Q: A loop tryptophan, with its broad aromatic ring, stands out at this site on the target, a TusE/DsrC/DsvC family sulfur relay protein from Peptococcaceae.

The target is: MSRFNILGSQIRRHYLYLGAICVEDEKIWQEMTECILTKEGIDPITPRHREIMAFLRQYYLERQRSPSVREICAQTNSTSGDFFALFSDWPHTLFVINSIVSQVLGIPFWHTEQD

The starting minibinder, of 94 residues, is: MSDARLIRALEALIDRVFRSGRHREILEEFDEEDFRRWAEAQGIDPDSGNFELAWAVLAYAADRAAQPDDPARAEAERRRVLEGVLRYFEERRR

The predicted pose of the binder on its target:
């Protein structure tokens, strides 16, 4: 995250100041999502990870909401098993996606899951 | 809705998927209207993160239920899916 002092907890604080630019600027989106992926233990980050992150970004820009797991799998030609294996193992994939949705797509981190 | 109530609903969902047999991929993954009705019956708001969690559990359980070739492996997969749900709620509270 060369342009911003972005670490795990600092990603959330930077997002609150940046607003929509986190999604609208492809370079900022890539830097922030890769930081989140690295924090979640995903190393190396592969072209497949980037493909799914690009889908999340484009979906949000078009629809103003996050896609479901079903929509991700259908649109990226993935089985559910492939998807869940890609972002760590069951159930951590859900934490990774929820982190992206909450921290980058415009929902404050404390709002991401009601209890 | 309490975590305990939601966990019980998800456990029942997992059990249903593993018992469902040859139609599980079609019925459990693609019949959104029935799943929304199921969720509402559990008290899950279909526009909530808990609904998305339930849908993800359905998708994963259906995938894992398709893998085993004998009852012992199927039971092991069912347990693994449920244990993951429990871990999710433990980590979510953190």
């Amino acid at each position: 995250m060369s342009r911003f002092n972005i670490l795990g907890s600092q990603i959330r604080r930077h997002y609150l100041y940046l607003g929509a630019i986190c999604v609208e600027d492809e370079k900022i989106w890539q830097e922030m999502t890769e930081c989140i992926l690295t924090k979640e233990g995903i190393d190396p980050i592969t072209p497949r990870h980037r493909e799914i992150m690009a889908f999340l970004r484009q979906y949000y820009l078009e629809r103003q909401r996050s896609p479901s797991v079903r929509e991700i799998c259908a649109q990226t030609n993935s089985t559910s098993g492939d998807f869940f294996a890609l972002f760590s193992d069951w159930p951590h994939t859900l934490f990774v996606i929820n982190s992206i949705v909450s921290q980058v797509l415009g929902i404050p981190f404390w709002h991401t899951e009601q209890d | 809705m309490s975590d305990a109530r939601l966990i019980r609903a998800l456990e029942a969902l997992i059990d249903r998927v593993f018992r469902s047999g040859r139609h599980r991929e079609i019925l459990e993954e693609f019949d959104e209207e029935d799943f929304r009705r199921w969720a509402e019956a559990q008290g899950i708001d279909p526009d909530s993160g808990n609904f998305e969690l339930a849908w993800a559990v359905l998708a994963y359980a259906a995938d894992r239920a398709a893998q085993p070739d004998d009852p012992a492996r199927a039971e092991a997969e069912r347990r693994r899916v449920l244990e993951g749900v429990l871990r999710y709620f433990e980590e979510r509270r953190r």

How are mutations in the binder judged?

A: Each mutant is compared with the best design so far. All structures and binding outcomes are computational estimates, and none has been measured.

Q: What does p.Asp63Glu + p.Tyr88Met do?

A: The starting design has no reliable placement on the target, so the old contacts are unknown. The mutant ranks better and is kept. On helix 4, Glu63 hydrogen-bonds to the backbone of target Ser80 and Gly81, perhaps thanks to its longer reach. On helix 5, Met88 lies against a hydrophobic patch of target Trp90, Pro91, Leu94, Phe95 and Trp110. Either mutation could be responsible.

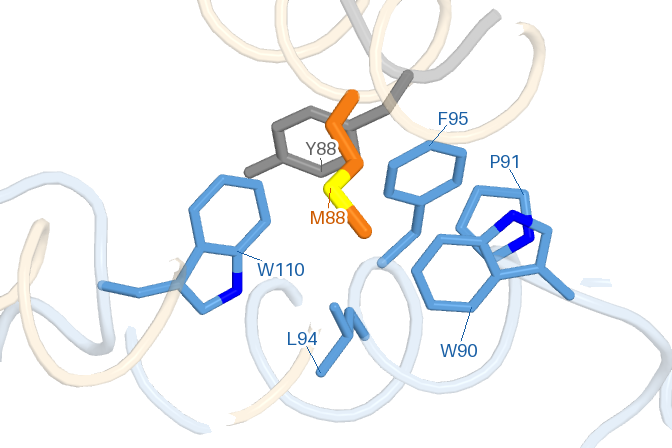
Here p.Tyr88Met appears with target Trp90, Phe95 and Trp110, the old side chain gray, the new orange and the target blue. Each close-up shows one of several predicted models, with close polar atoms joined by dashes; only those that persist from model to model count as bonds in the text.

Q: And p.Glu63Ile + p.Arg80Ser + p.Val81Arg?

A: Glu63 holds those hydrogen bonds, while Arg80 and Val81 make backbone hydrogen bonds with target Trp90. The predicted loss is large, with no dependable pose. Isoleucine's side chain cannot hydrogen-bond, which may contribute.

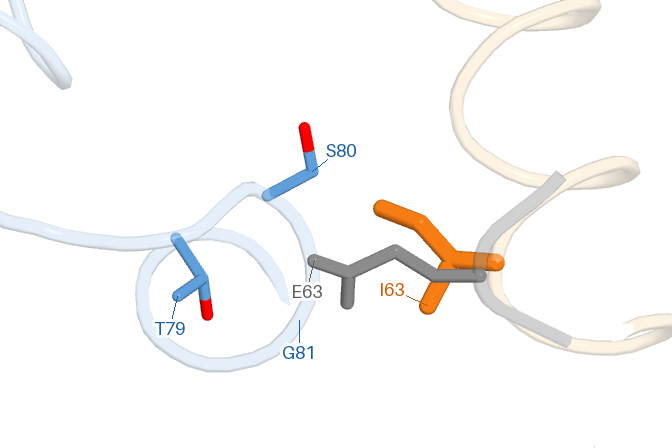
The earlier pose carries p.Glu63Ile beside target Thr79, Ser80 and Gly81.

Q: What about p.Gly49His + p.Gly84Tyr + p.Arg92His?

A: Gly49 grazes target Trp110 and Glu113, Gly84 grazes target Trp90 and Pro91, and Arg92 rests on target His111. This ranks far worse, and its placement is uncertain. Rings may not fit where the glycines sit.

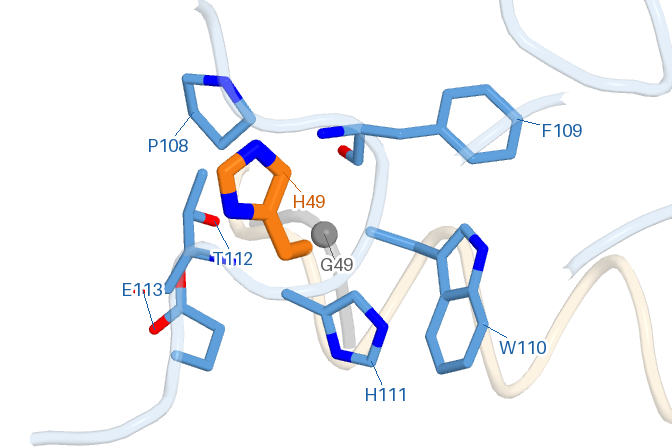
Target Trp110 and Glu113 appear with p.Gly49His, overlaid on the earlier pose.

Q: How does p.Gly49Val + p.Glu91Met fare?

A: Gly49 lies near target Trp110, and Glu91 leans on target Phe95. The pair is predicted to be deleterious, with no trustworthy contacts to explain why.

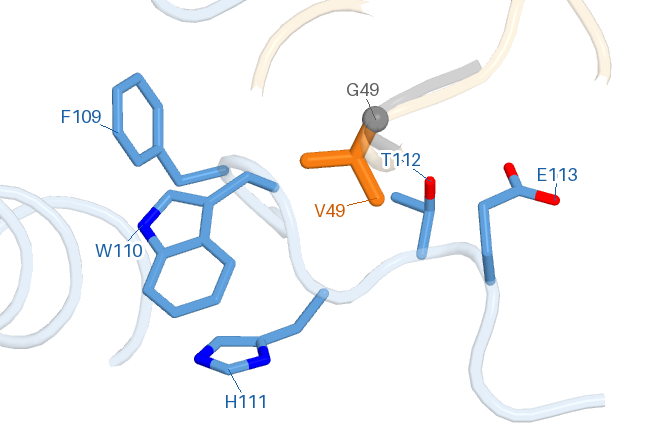
The earlier pose carries p.Gly49Val near target Trp110 and His111.

Q: And p.Ala56Ile + p.Ala59Leu?

A: Ala56 contacts target Val69, and Ala59 skims target Ser80. The mutant ranks worse and finds no clear placement. Enlarging both may disturb how helix 4 sits.

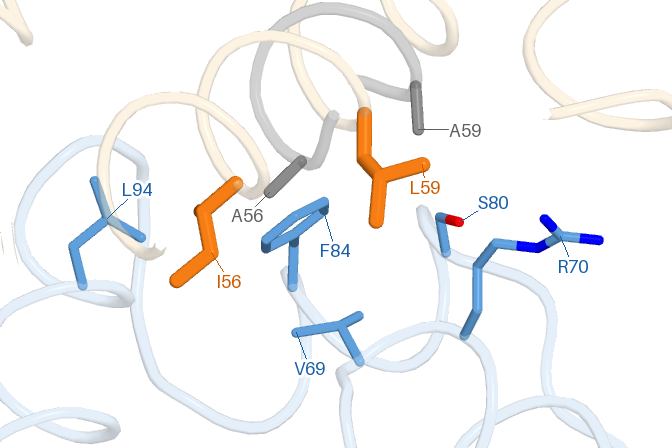
Target Val69, Arg70 and Ser80 are drawn with p.Ala56Ile + p.Ala59Leu.

Q: What happens with p.Gly49Val + p.Ala56Ile + p.Met88Tyr?

A: Gly49 is near target Trp110, Ala56 meets target Val69, and Met88 covers the hydrophobic patch. This is a predicted gain, and all three carry forward. Val49 packs against target Trp110, Ile56 reaches target Val69, Phe84 and Trp110, and the restored Tyr88 covers the patch except Trp90, which binder Val85 now meets. Fuller hydrophobic packing is a plausible reason, though Val49 and Ile56 each appear in a losing mutant too, so context seems to matter.

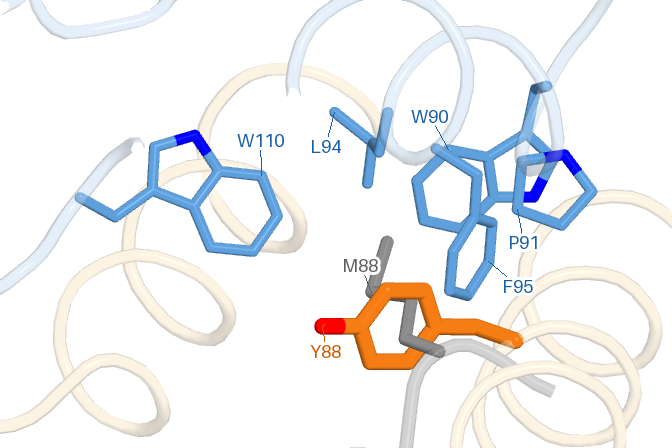
Target Pro91, Leu94, Phe95 and Trp110 surround p.Met88Tyr.

Q: What of p.Arg37Ala + p.Ala59Leu + p.Glu91Met?

A: Arg37, on helix 3, has no lasting target contact. Ala59 skims target Ser80, and Glu91 hydrogen-bonds to target His92 while touching Phe95. The set is predicted to be beneficial and is kept. Leu59 lies against target Arg70, and Met91 against target His92 and Phe95. Nonpolar side chains may suit arginine's carbon stem and those rings, although both mutations belong to losing mutants on the previous background.

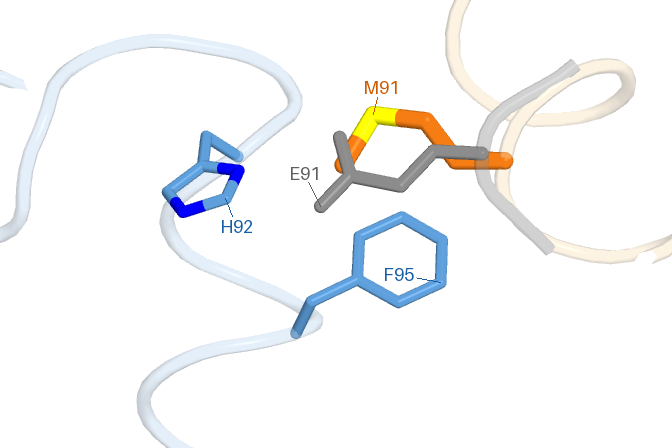
Target His92 and Phe95 are shown with p.Glu91Met.

Q: And p.Glu52Arg + p.Leu59Pro?

A: Both old residues engage target Arg70, Glu52 through a salt bridge. The mutant is predicted to bind far worse, without a reliable pose. Arginine probably repels arginine, and proline may break helix 4.

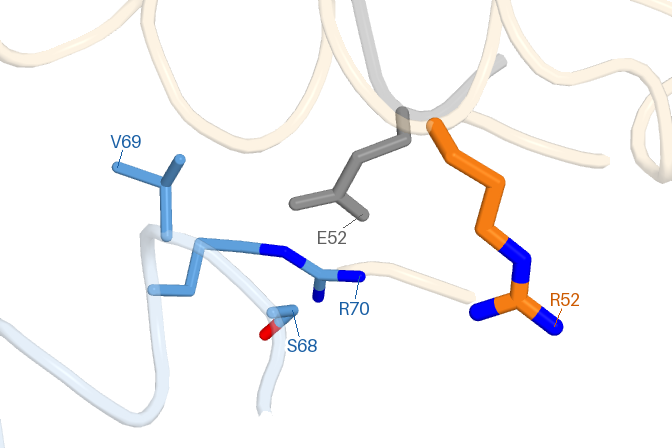
The earlier pose carries p.Glu52Arg beside target Ser68, Val69 and Arg70.

Q: How about p.Glu52Asp + p.Leu59Ile?

A: The same two contacts with target Arg70 are involved. This ranks worse. Asp52 keeps the salt bridge and adds contact with target Trp110, but Ile59 leaves target Arg70 and only brushes Ser80. Binder Glu63 and Tyr88 also lose some packing. The pair may fit less well despite its similar chemistry.

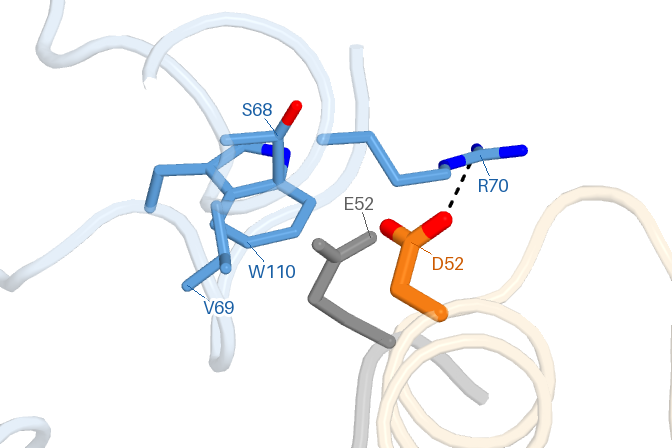
Target Arg70 and Trp110 accompany p.Glu52Asp.

Q: What does p.Asp47Leu + p.Trp55Glu + p.Tyr60Lys do?

A: Asp47, in a loop, has no stable target contact. Trp55 rests on target Arg70, and Tyr60 on target Gly81, Phe84 and Trp90. A large predicted loss follows, with the pose unresolved. Trading two aromatic rings for charges probably removes useful packing.

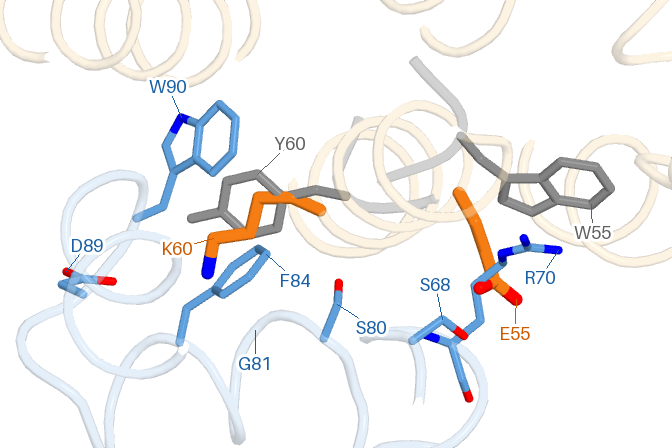
Overlaid on the earlier pose, p.Trp55Glu + p.Tyr60Lys appears with target Arg70, Phe84 and Trp90.

Q: And p.Val49Glu + p.Glu63Asp + p.Gly84Ala?

A: Val49 touches target Trp110, Glu63 hydrogen-bonds to target Ser80 and Gly81, and Gly84 grazes target Trp90 and Pro91. The mutant ranks far worse. Glu49 gains a hydrogen bond to the backbone of target His111 and Ala84 meets target Trp90, but Asp63 merely touches target Gly81. Aspartate may be too short to keep glutamate's hydrogen bonds.

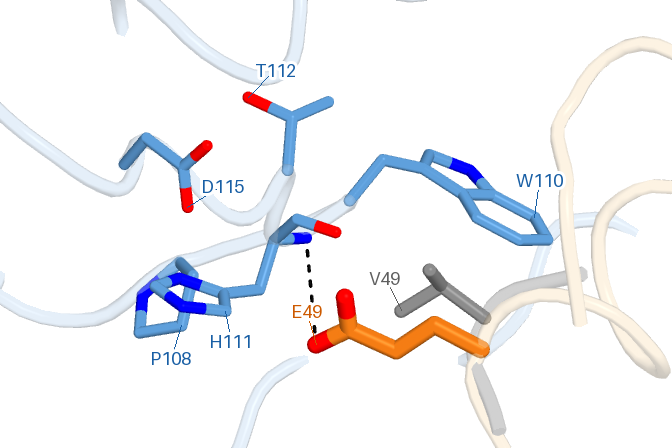
Target Trp110 and His111 are drawn around p.Val49Glu.

Q: What about p.Arg87Gln + p.Arg92Gln?

A: Arg87 lies on target Pro91, and Arg92 just reaches target Phe95. This is predicted to be strongly deleterious, and no clear pose emerges. Lost length or positive charge could be responsible.

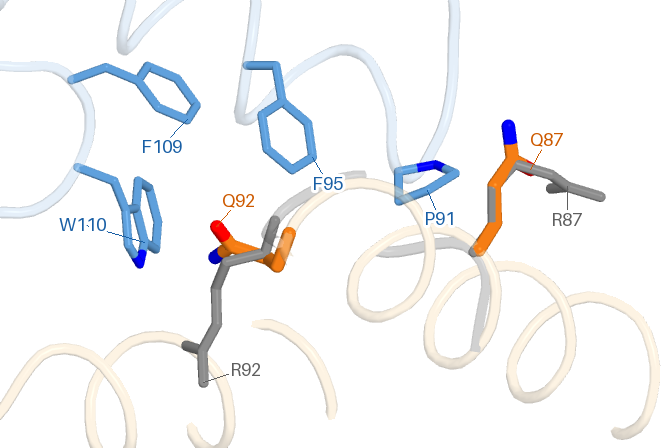
The earlier pose carries p.Arg87Gln + p.Arg92Gln near target Pro91 and Phe95.

Q: How does p.Ile56Phe + p.Arg80Tyr + p.Arg92Phe fare?

A: Ile56 contacts target Val69 and Phe84, Arg80 forms a salt bridge with target Asp89, and Arg92 brushes target Phe95. It ranks far worse, with uncertain placement. Tyrosine cannot keep the salt bridge, and Phe56 may be too bulky.

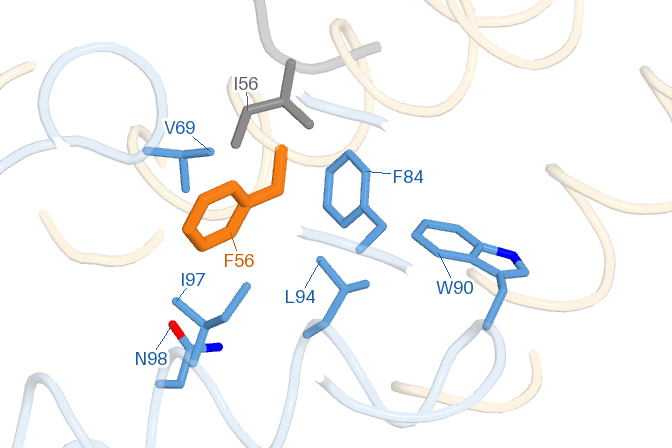
Target Val69, Phe84 and Leu94 surround p.Ile56Phe, overlaid on the earlier pose.

Q: And p.Trp55Gln + p.Tyr88Leu?

A: Trp55 meets target Arg70, while Tyr88 covers target Pro91, Leu94 and Phe95. Predicted binding is far worse, with no dependable pose. Lost packing area is a likely cause, though position 88 does accommodate nonaromatic methionine in an earlier design.

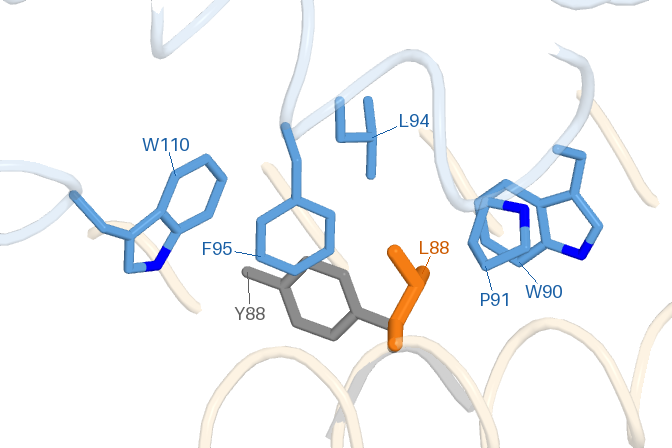
The earlier pose carries p.Tyr88Leu beside target Pro91, Leu94 and Phe95.

Q: What happens with p.Leu53Met + p.Arg92Ala?

A: Leu53 lightly touches target Trp90 and Leu94, as Arg92 does target Phe95. The predicted loss is large and the placement unclear. Such faint contacts do not explain it.

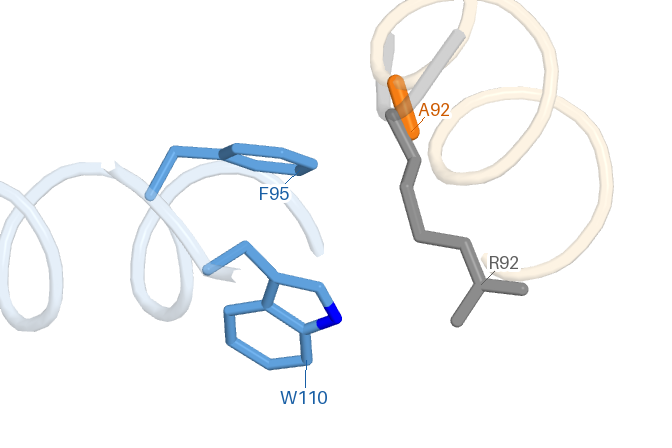
Target Phe95 and Trp110 appear with p.Arg92Ala on the earlier pose.

Q: What of p.Leu6Ile + p.Asp34Ser?

A: Neither Leu6 on helix 1 nor Asp34 on helix 3 steadily touches the target. The mutant ranks better, and both mutations stay. The new residues also lack steady contacts, but binder Ile56 gains target Leu94 and binder Leu59 gains target Ser80. Any effect is presumably indirect.

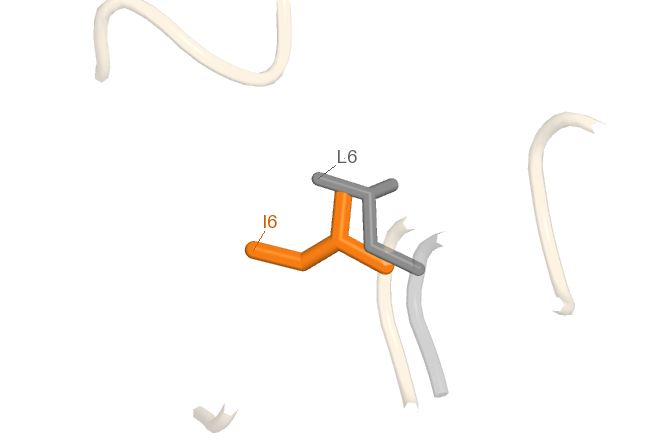
The view shows p.Leu6Ile, with no target residue near enough to draw.

Q: And p.Tyr60Met + p.Arg92Ser?

A: Tyr60 sits against target Phe84 and Trp90, and Arg92 now against target His111. This is predicted to be strongly deleterious. Met60 keeps both partners, whereas Ser92 only grazes target Phe95, and binder Tyr88 loses target Pro91. Either the flat ring or arginine's reach may be missed.

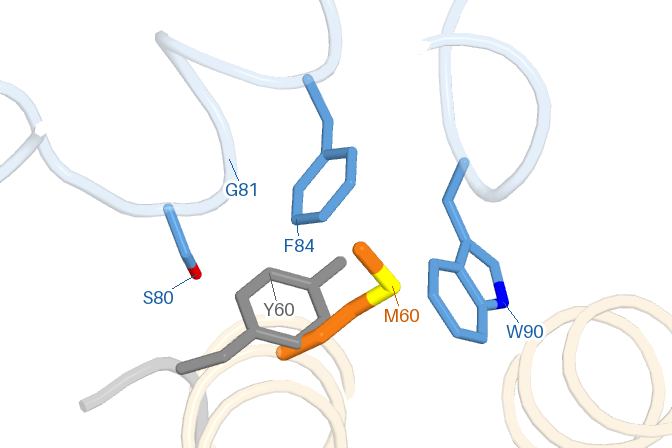
Target Phe84 and Trp90 are shown with p.Tyr60Met.

Q: How about p.Val49His + p.Gly84Val?

A: Val49 contacts target Trp110 and His111, and Gly84 lies just by target Trp90 and Pro91. The mutant ranks far worse and cannot be placed reliably. Space at position 84 may be tight, but every mutant there also changes position 49, so the cause stays open.

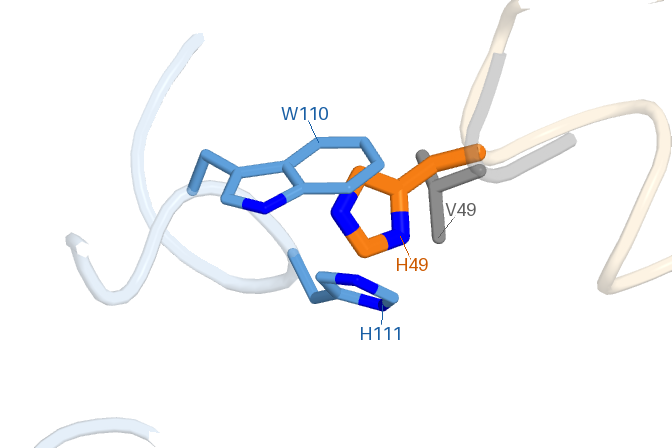
The earlier pose carries p.Val49His beside target Trp110 and His111.

Q: Which design is best overall?

A: It carries p.Leu6Ile + p.Asp34Ser + p.Arg37Ala + p.Gly49Val + p.Ala56Ile + p.Ala59Leu + p.Asp63Glu + p.Glu91Met, with position 88 back to tyrosine. It ranks far better than the start, and its interface is confidently predicted.

Its sequence is: MSDARIIRALEALIDRVFRSGRHREILEEFDEESFRAWAEAQGIDPDSVNFELAWIVLLYAAERAAQPDDPARAEAERRRVLEGVLRYFEMRRR

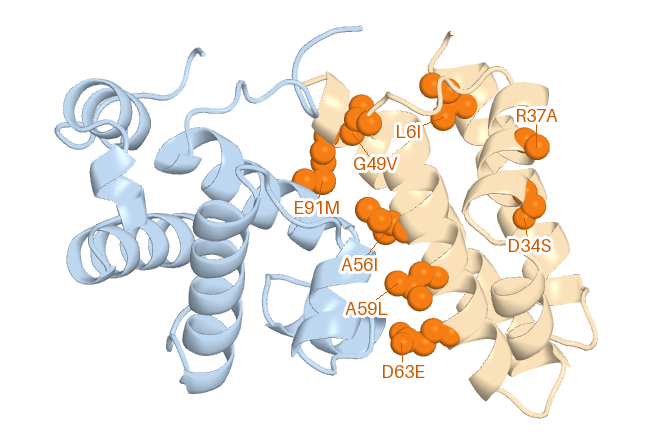
The whole complex shows the target in pale blue, the binder in pale orange and side chains differing from the start as orange spheres.

Q: What does this target want from a binder?

A: The predictions favor a largely hydrophobic face on helices 4 and 5, though mutations always come in groups, so individual roles are inferred. Medium-sized aliphatic residues suit helix 4: Val49 on target Trp110, Ile56 on target Val69 and Leu94, and Leu59 on target Arg70. Aromatics add breadth, with Trp55 on target Arg70, Tyr60 on target Phe84 and Trp90, and Tyr88 on target Pro91, Leu94 and Phe95. Flexible Met91 covers target His92 and Phe95.

Around that face, they favor Glu63 reaching the target backbone at Ser80 and Gly81, Glu32 and Glu52 pairing with target Arg70, and Arg80 pairing with target Asp89. They also favor keeping binder Gly84, Arg87 and Arg92. The changes to avoid in the binder are a shorter or nonpolar residue at 63, positive charge at 52, proline in helix 4, rings at 49 or 56, and polar replacements for Trp55 or Tyr60.